The target is a cyclase from Anaerobacillus, and the binder is a nanobody of 113 residues. Residues are numbered sequentially along each chain, not by an antibody scheme.

Target: MFSGEFIYKTKLPIKKEVAWTFFNDISNLVRITTFPKITIVSHSGTKKGSVTELDLNFFLFSKKWTLTYIDVEKGEFFTDVSDTVPFPFKSWEHTHSFEEVGEETVMFDKVKFESYVPSFIAKIGLSIMFKGRQQSLKKHLPI

Starting binder: QVQLVESGGGLVQPGRSLRLSCAASGYNLGDDIVAWYRQAPGKQRELVASILFGVYTSYADSVKGRFTISRDNGKNTVYLQMNSLKPEDTAVYYCNVAFGDYWGQGTQVTVSS

Here is the predicted structure of the unmutated complex.
């Protein structure tokens, strides 16, 4: 069992309050994710203690992902945890935080994790996943 | 081929309005952050307004309450309505898509007596 910490930065040409509103809305996660297909099974908001259940459809099978919001400061950050996260992870804690720089925002994704693979392999996978978020938005543009 | 074409610039007196358009071909503006930037002579390019997924809007403090960014879903076009124009709004205005990293060629806005 391996543990690690990963941080990814994303620069967005929007003010912090707009970034918060967008990323604090779980329907936008569904909107920007093309694979696996995400269905919201239940969602009661992002307040501390709220639980969200997602169904991840991998074409031939589905996996349930349950996450709990454990710390929230409106407009600044929110943290969710899960121990039903897909392989190769056993568990993770994901903090979404936002810093306003001029008229723009830098968004930070900090993931503390336990994994069944060595931490450097897990970090490479996380790096690809977060970079792919922008690529997912771009590939979602049918012409 | 992706093209962004700005239009609607011109010379106007202080207090008047202009509407800028950014029309796209080969790219769906509704699935990106579309931003208006401006650059005055001798100054750095600055962010003016942005619209994320055609819905979420953001404004620089200097234009908030005066400028409105919007999207026409049927025309693949983003607009910047500029009201109560001031001499300090004089600049070349550029349309940009953040994730696609495409830029238009710019349209001149001049606010002068």
């Amino acid at each position: 069992m391996f543990s690690g910490e990963f941080i990814y930065k994303t620069k967005l040409p929007i003010k912090k309050e707009v970034a918060w509103t967008f990323f604090n809305d779980i329907s936008n996660l569904v909107r920007i994710t093309t694979f696996p297909k995400i269905t919201i099974v239940s969602h009661s908001g992002t307040k501390k203690g709220s639980v969200t259940e997602l169904d991840l459809n991998f074409f031939l099978f589905s996996k349930k992902w349950t996450l709990t919001y454990i710390d929230v400061e409106k407009g600044e950050f929110f943290t969710d945890v899960s121990d039903t996260v897909p392989f190769p992870f056993k568990s993770w804690e994901h903090t979404h935080s936002f810093e306003e720089v001029g008229e723009e925002t830098v968004m930070f994704d900090k993931v503390k994790f336990e994994s069944y693979v060595p931490s450097f392999i897990a970090k490479i996978g996380l790096s690809i996943m977060f970079k792919g978020r922008q690529q997912s938005l771009k590939k979602h543009l049918p012409i | 081929q992706v093209q962004l074409v700005e239009s609607g610039g011109g010379l106007v007196q202080p207090g008047r309005s202009l509407r800028l358009s950014c029309a796209a071909s080969g790219y769906n503006l509704g699935d990106d952050i579309v931003a208006w930037y401006r650059q005055a002579p001798g100054k750095q390019r600055e962010l003016v307004a942005s619209i994320l997924f055609g819905v979420y809007t953001s404004y620089a403090d200097s234009v908030k309450g005066r400028f409105t960014i919007s999207r026409d879903n049927g025309k693949n076009t983003v607009y910047l309505q500029m009201n109560s124009l001031k001499p300090e709004d004089t600049a070349v205005y550029y349309c940009n898509v953040a994730f696609g990293d495409y830029w238009g060629q710019g349209t001149q806005v001049t606010v002068s007596s």

The site on the target combines the loop P13 to K15, helix residues from E17 to I32, E103 and E104, and the tail from L137 to P142. It is greasy in places (F22, I32, L137) and positively charged in others (K15, R31, K138, K139). In the starting model, the binder's L52 and F53 covered the target's F22, S50 and S58 hydrogen-bonded to the backbone of P13 and K15, and D61 formed a salt bridge with K15.

Everything here is computed, not measured: the structures are predictions, and each verdict on binding rests on how good the interface looks in them. Each trial altered the best design so far, called the parent.

## Trial 1: G30S, L52G and F99W

These substitutions touched all three binding loops: G30 in CDR1, L52 in CDR2 and F99 in CDR3. The variant was predicted to bind far worse, so the parent stayed. In the parent, L52 rested against the target's F22, F99 covered L12, Q134 and L137, and G30 only brushed R31. The model could not place the variant reliably, so its new contacts can't be read. One likely factor is that glycine has no side chain to cover F22.

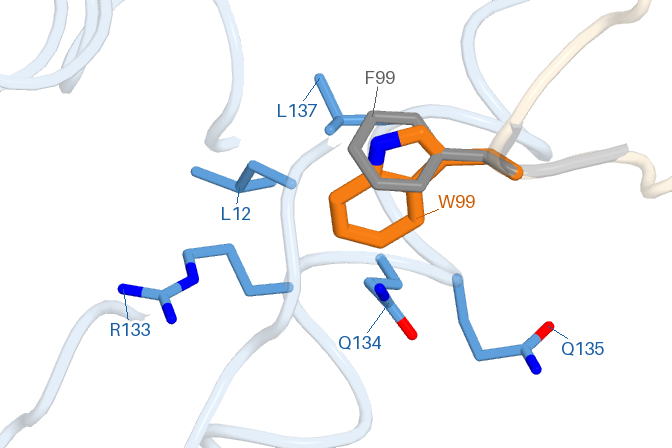
The binder's F99W, with the old side chain in gray, the new one in orange and target residues such as L12, Q134 and L137 in blue, the variant laid onto the earlier design's pose. In every panel, a dashed line is a polar contact in that particular model; a bond that most other predictions lack is treated as absent in the text.

## Trial 2: Y27H, L52K and S58T

Y27 is in CDR1; L52 and S58 are in CDR2. Far worse binding was predicted for this trio, and none of it was kept. Y27 had made only slight contact with the target's K138, while L52 sat against F22 and S58 hydrogen-bonded to the backbone of K15. Again the variant had no trustworthy placement. A charged lysine is probably a poor partner for the greasy F22, though the three changes can't be separated.

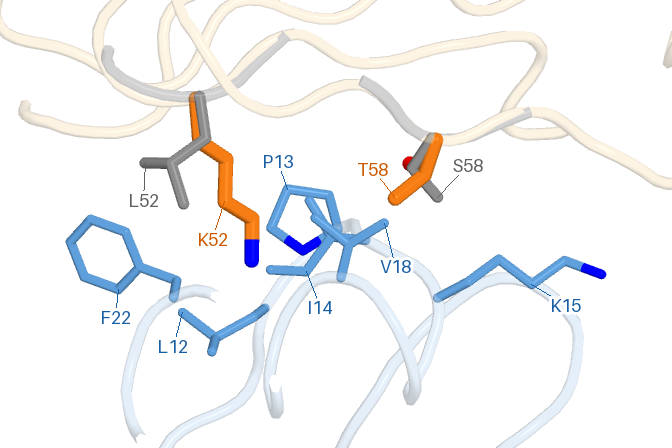
The binder's L52K and S58T beside the target's I14, K15, V18 and F22, the variant laid onto the earlier design's pose.

## Trial 3: D31K, I33N, V55K and A98G

Two of these substitutions were in CDR1, one in CDR2 and one in CDR3. Together they were predicted to bind worse, and the parent was retained. The binder shifted on the target. I33 had covered L12, P13 and I14; N33 instead hydrogen-bonded to the backbone of L137. K31 reached I143, G98 lost A98's contact with P13, and F53 let go of R31 and I32. K55 came close to the target's R31, where two positive charges would be expected to repel.

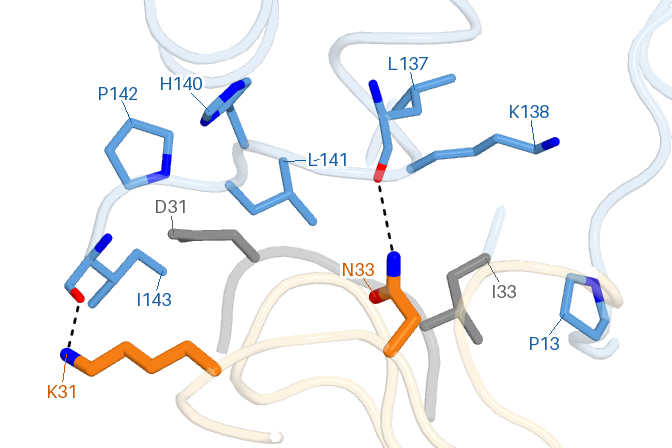
The binder's I33N and D31K near the target's P13, L137, K138, H140 and I143.

## Trial 4: F53I, Y56W and S58A

All three positions lie in CDR2. The variant was predicted to bind far worse and was dropped. In the parent, F53 spanned F22, R31, I32 and L137, Y56 sat on F22 and hydrogen-bonded to N28, and S58 hydrogen-bonded to the backbone of K15. No dependable pose emerged for the variant. Alanine can't replace the serine's hydrogen bond, which may have contributed, but the trial doesn't show which change mattered most.

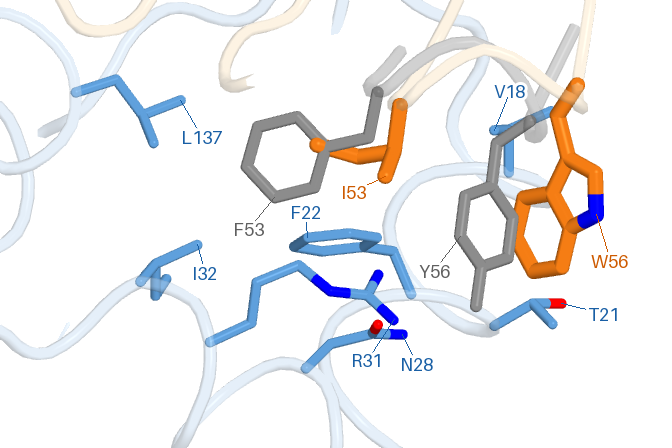
The binder's Y56W and F53I facing the target's F22, N28, R31, I32 and L137.

## Trial 5: N28L, D32S, A98G and D101E

Here CDR1 changed at 28 and 32, and CDR3 at 98 and 101. The combination was predicted to bind better, and all four substitutions were carried forward. N28 had no lasting contact, whereas L28 settled against the target's L141. S32 and E101 made only light contact with the tail, and G98 gave up A98's contact with P13. Elsewhere, Y27 gained H140 and F99 gained K138. Leucine meeting leucine is a sensible greasy match, but no single change can claim the gain.

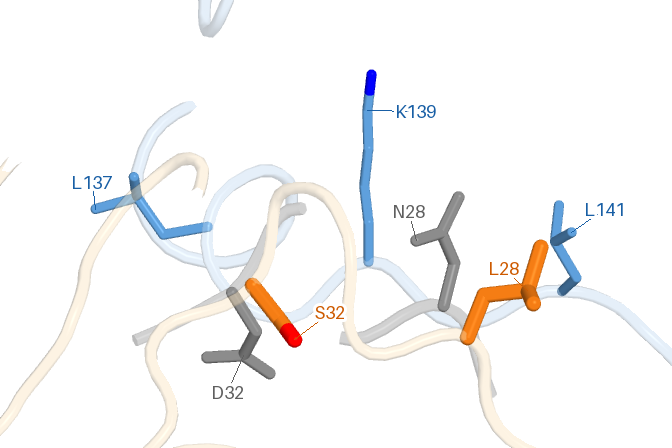
The binder's N28L and D32S beside the target's L137, K139 and L141.

## Trial 6: L28N, I33A and V34M

All three sit in CDR1, and L28N restored the starting residue. The result was predicted to bind worse, leaving the parent in place. N28 merely grazed L141, which L28 had covered. A33 lost I33's contact with P13 but paired backbone to backbone with the target's K138. V34 touched nothing steadily, and neither did M34. Polar asparagine is probably a weaker match for L141 than leucine, though the other changes may share the blame.

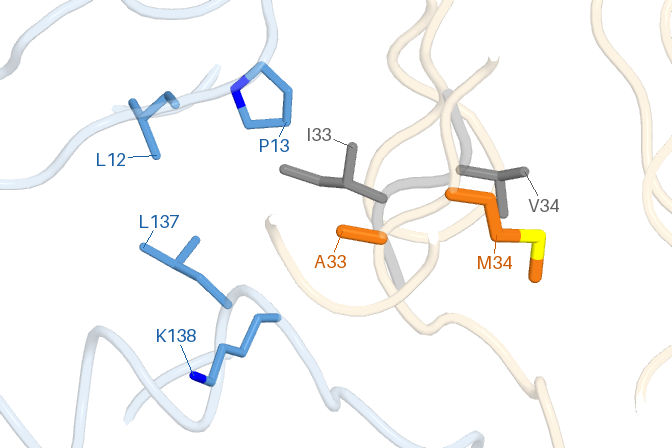
The binder's I33A and V34M near the target's L12, P13, L137 and K138.

## Trial 7: G26F, L28F and G98W

Three aromatic residues went in, two in CDR1 and one in CDR3. The outcome was far worse predicted binding, and the parent held. Yet the contacts looked richer: W98 covered T10, L12, P13 and K138 where G98 had only grazed K138, and F28 kept L28's place against L141. F26 found no steady partner. The contacts don't explain the drop.

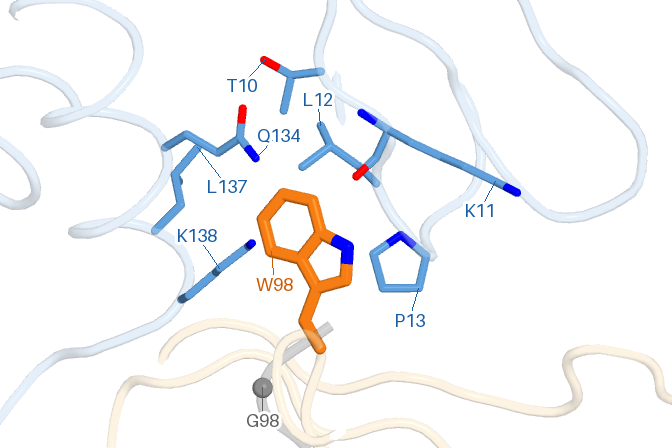
The binder's G98W among the target's T10, L12, P13, L137 and K138.

## Trial 8: I33A

This single substitution in CDR1 was predicted to bind far worse than the parent, so I33 remained. I33 had rested against the target's P13; A33 made no steady contact at all. S32 gained a hydrogen bond to H140 and F99 gained P13, but L28 lost L141. The likely reason is alanine's smaller size, which left P13 uncovered at this position with nothing gained there in return.

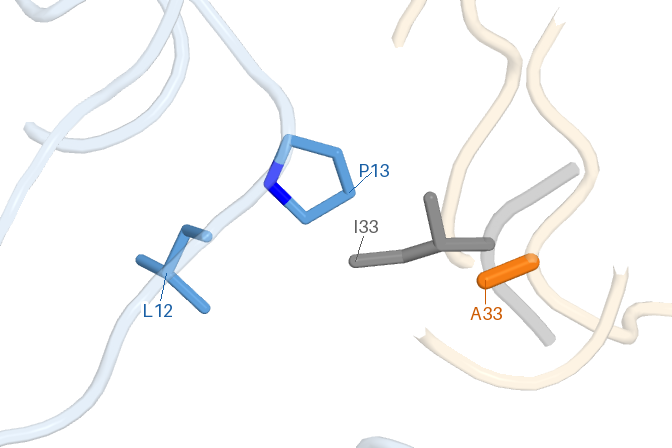
The binder's I33A beside the target's L12 and P13.

## Trial 9: L28T, S32D and F53M

Two CDR1 positions and one in CDR2 changed. This variant, too, was predicted to bind worse and was set aside. D32 did well on paper, sitting against K138 and K139 and hydrogen-bonding to the backbone of K139. Against that, T28 only skimmed L141, and M53 kept F22 and R31 but lost I32. The lost greasy contact may have outweighed the new polar ones.

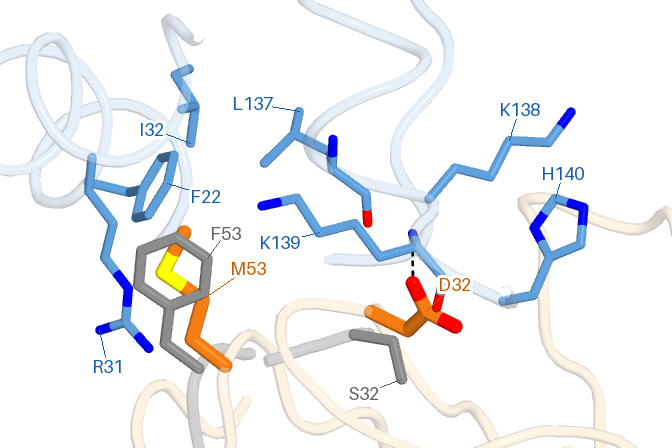
The binder's F53M and S32D near the target's F22, R31, I32, K138 and K139.

## Trial 10: F53D, T57K, Y59I and G98N

Three of these were in CDR2 and one in CDR3. Worse binding was predicted, and the parent stood. D53 formed a salt bridge with the target's R31 but gave up F53's contacts with F22 and I32. N98 hydrogen-bonded to the backbone of K138, I59 hydrogen-bonded to K15 through its own backbone, and K57 only touched V18 in passing, as T57 had. An acid suits R31 but not the greasy residues beside it, a plausible cost here.

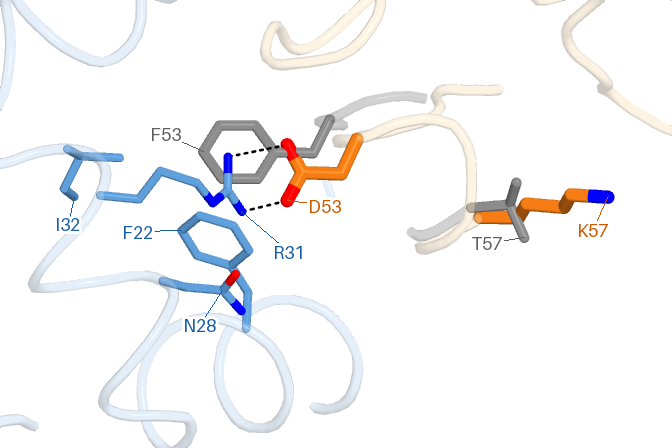
The binder's F53D and T57K facing the target's F22, N28, R31 and I32.

## Trial 11: L28F, I33Y and S50I

The first two lie in CDR1, the third in CDR2. Predicted binding was far worse, and nothing was carried forward. The parent had L28 on L141, I33 on P13, and S50 hydrogen-bonded to the backbone of P13. The variant's placement was too uncertain to interpret. Isoleucine's side chain can't make a hydrogen bond, so losing S50 may have hurt, although the two larger CDR1 residues are also suspects.

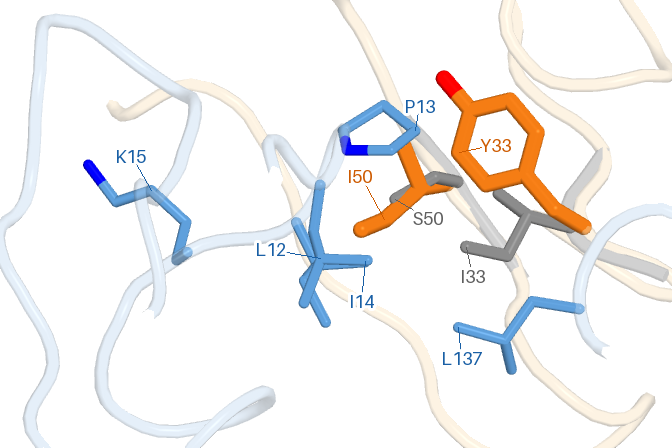
The binder's S50I and I33Y beside the target's L12, P13, I14 and L137, the variant laid onto the earlier design's pose.

## Trial 12: L52N

This was a lone change in CDR2, and it was predicted to bind far worse, so L52 stayed. L52 had rested against the target's F22; with N52, the model gave no reliable placement. Because nothing else changed, the loss belongs to this substitution. Asparagine is polar and probably a poor cover for F22.

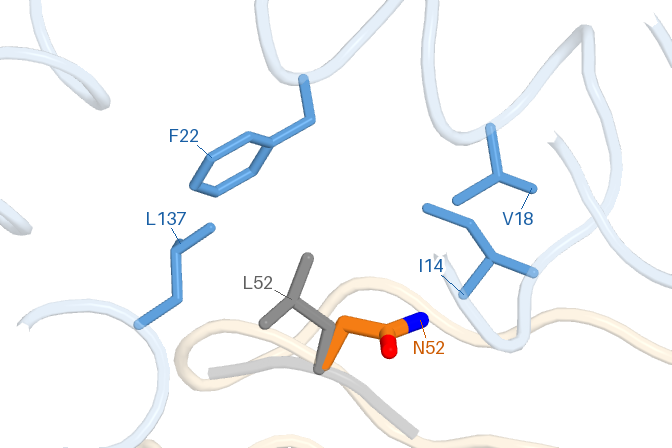
The binder's L52N near the target's I14, V18, F22 and L137.

## Trial 13: L52I, F53I and V55G

All three positions are in CDR2. The variant was predicted to bind better and became the new parent, with every change kept. I52 held on to F22 and added I14, while I53 kept F22, R31 and I32. Position 55 had no steady contact before or after, and I33 gained L137. Both isoleucines stayed greasy where the target is greasy, a likely part of the result, though the three effects aren't separated.

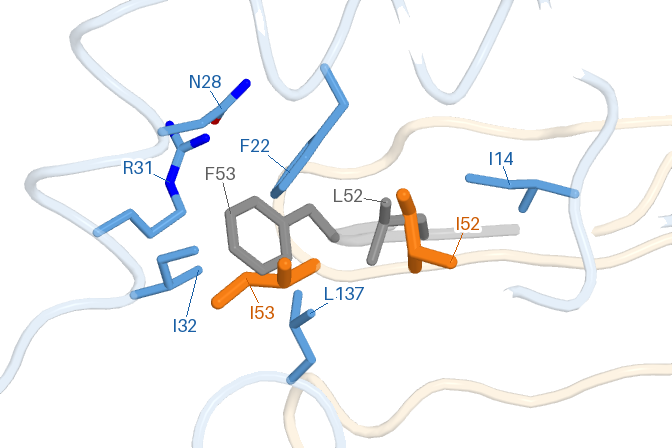
The binder's F53I and L52I against the target's I14, F22, R31 and I32.

## Trial 14: I33A

The same CDR1 substitution as in trial 8 was now made in the newer parent. This time it was predicted to bind better, and A33 was carried forward. I33's contacts with P13 and L137 went, but A33 paired backbone to backbone with the target's K138 and rested against it. Y27 gained K139, and S32 hydrogen-bonded to the backbone of H140. The new backbone pairing may have repaid the lost greasy contact, which it did not do in trial 8, where it never formed.

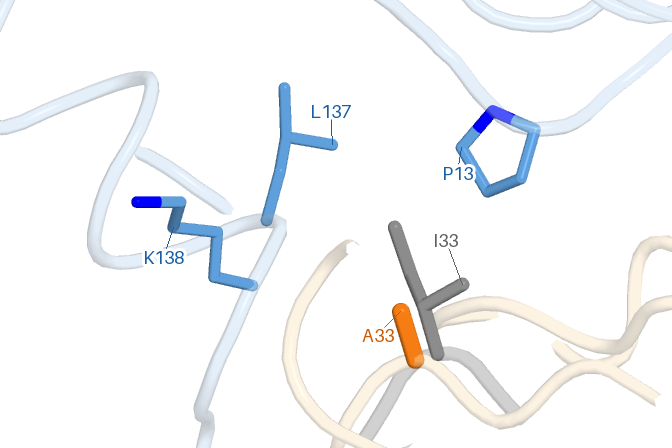
The binder's I33A beside the target's P13, L137 and K138.

## Trial 15: L29Y, D31H and Y102D

Two CDR1 residues and one in CDR3 changed. The prediction was far worse binding, and the parent was kept. D31 had paired backbone to backbone with the target's H140, but H31 only grazed it. Y29 and D102 had no steady contact, and A33 lost its pairing with K138. Losing both backbone pairings probably accounts for much of the drop, whichever substitution set it off.

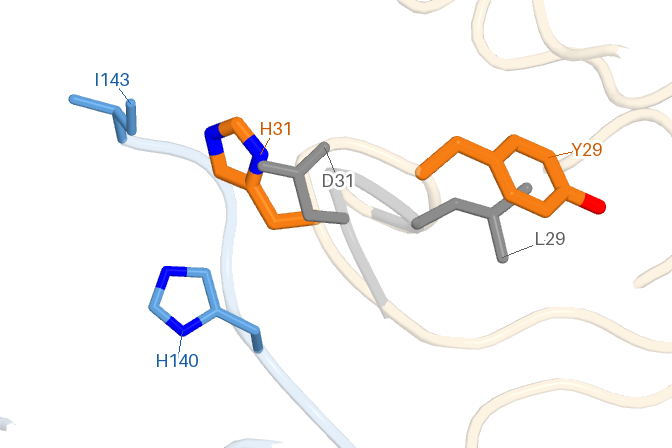
The binder's D31H and L29Y near the target's H140 and I143.

## The best design

The parent from trial 14 was the overall best, and it is predicted to bind far better than the start. It carries N28L, D32S, I33A, L52I, F53I, V55G, A98G and D101E.

Final binder: QVQLVESGGGLVQPGRSLRLSCAASGYLLGDSAVAWYRQAPGKQRELVASIIIGGYTSYADSVKGRFTISRDNGKNTVYLQMNSLKPEDTAVYYCNVGFGEYWGQGTQVTVSS

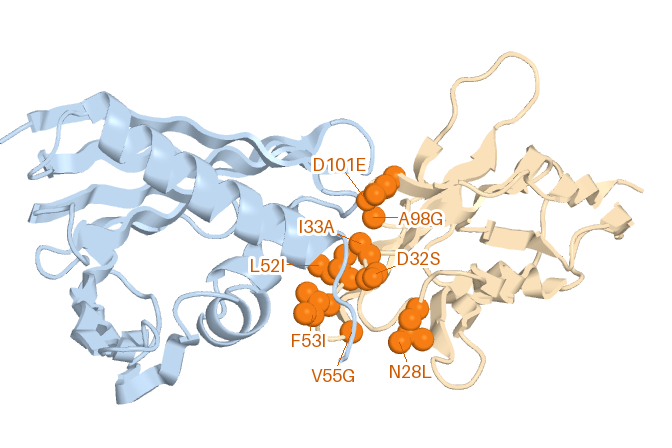
The whole final complex, with the target in pale blue, the binder in pale orange and the side chains that differ from the start as orange spheres.

## What this target wants from a binder

The predictions most clearly favor a greasy, branched side chain at position 52, against the target's F22. Leucine and isoleucine served; asparagine alone was enough to spoil the model, and glycine and lysine appeared only in failing groups. Position 53 also seems to want a greasy residue across F22 and I32. Isoleucine worked there in trial 13, though not in trial 4's company.

In CDR1, positions 31 to 33 do best lying along the target's tail, with backbone pairing to K138 and H140. Alanine at 33 helped only when that pairing formed in the right setting; trial 6 had the K138 pairing and still fared worse. Leucine at 28 arrived with a gain, and its replacements all came in losing groups, but it makes no firm contact in the final model.

Serines at 50 and 58 are worth keeping for their hydrogen bonds to the backbone of P13 and K15, though their replacements were never tested alone. Y56, F99 and D61 also carry the final interface: Y56 at F22, N28 and D25, F99 across L12, P13 and L137, and D61 in its salt bridge with K15. E101 adds another salt bridge, with K139.

The predictions advise against polar or charged residues facing F22, and against added positive charge near R31. They also warn against trusting extra contact by itself: tryptophan at 98 touched more of the target, in a variant predicted to bind far worse.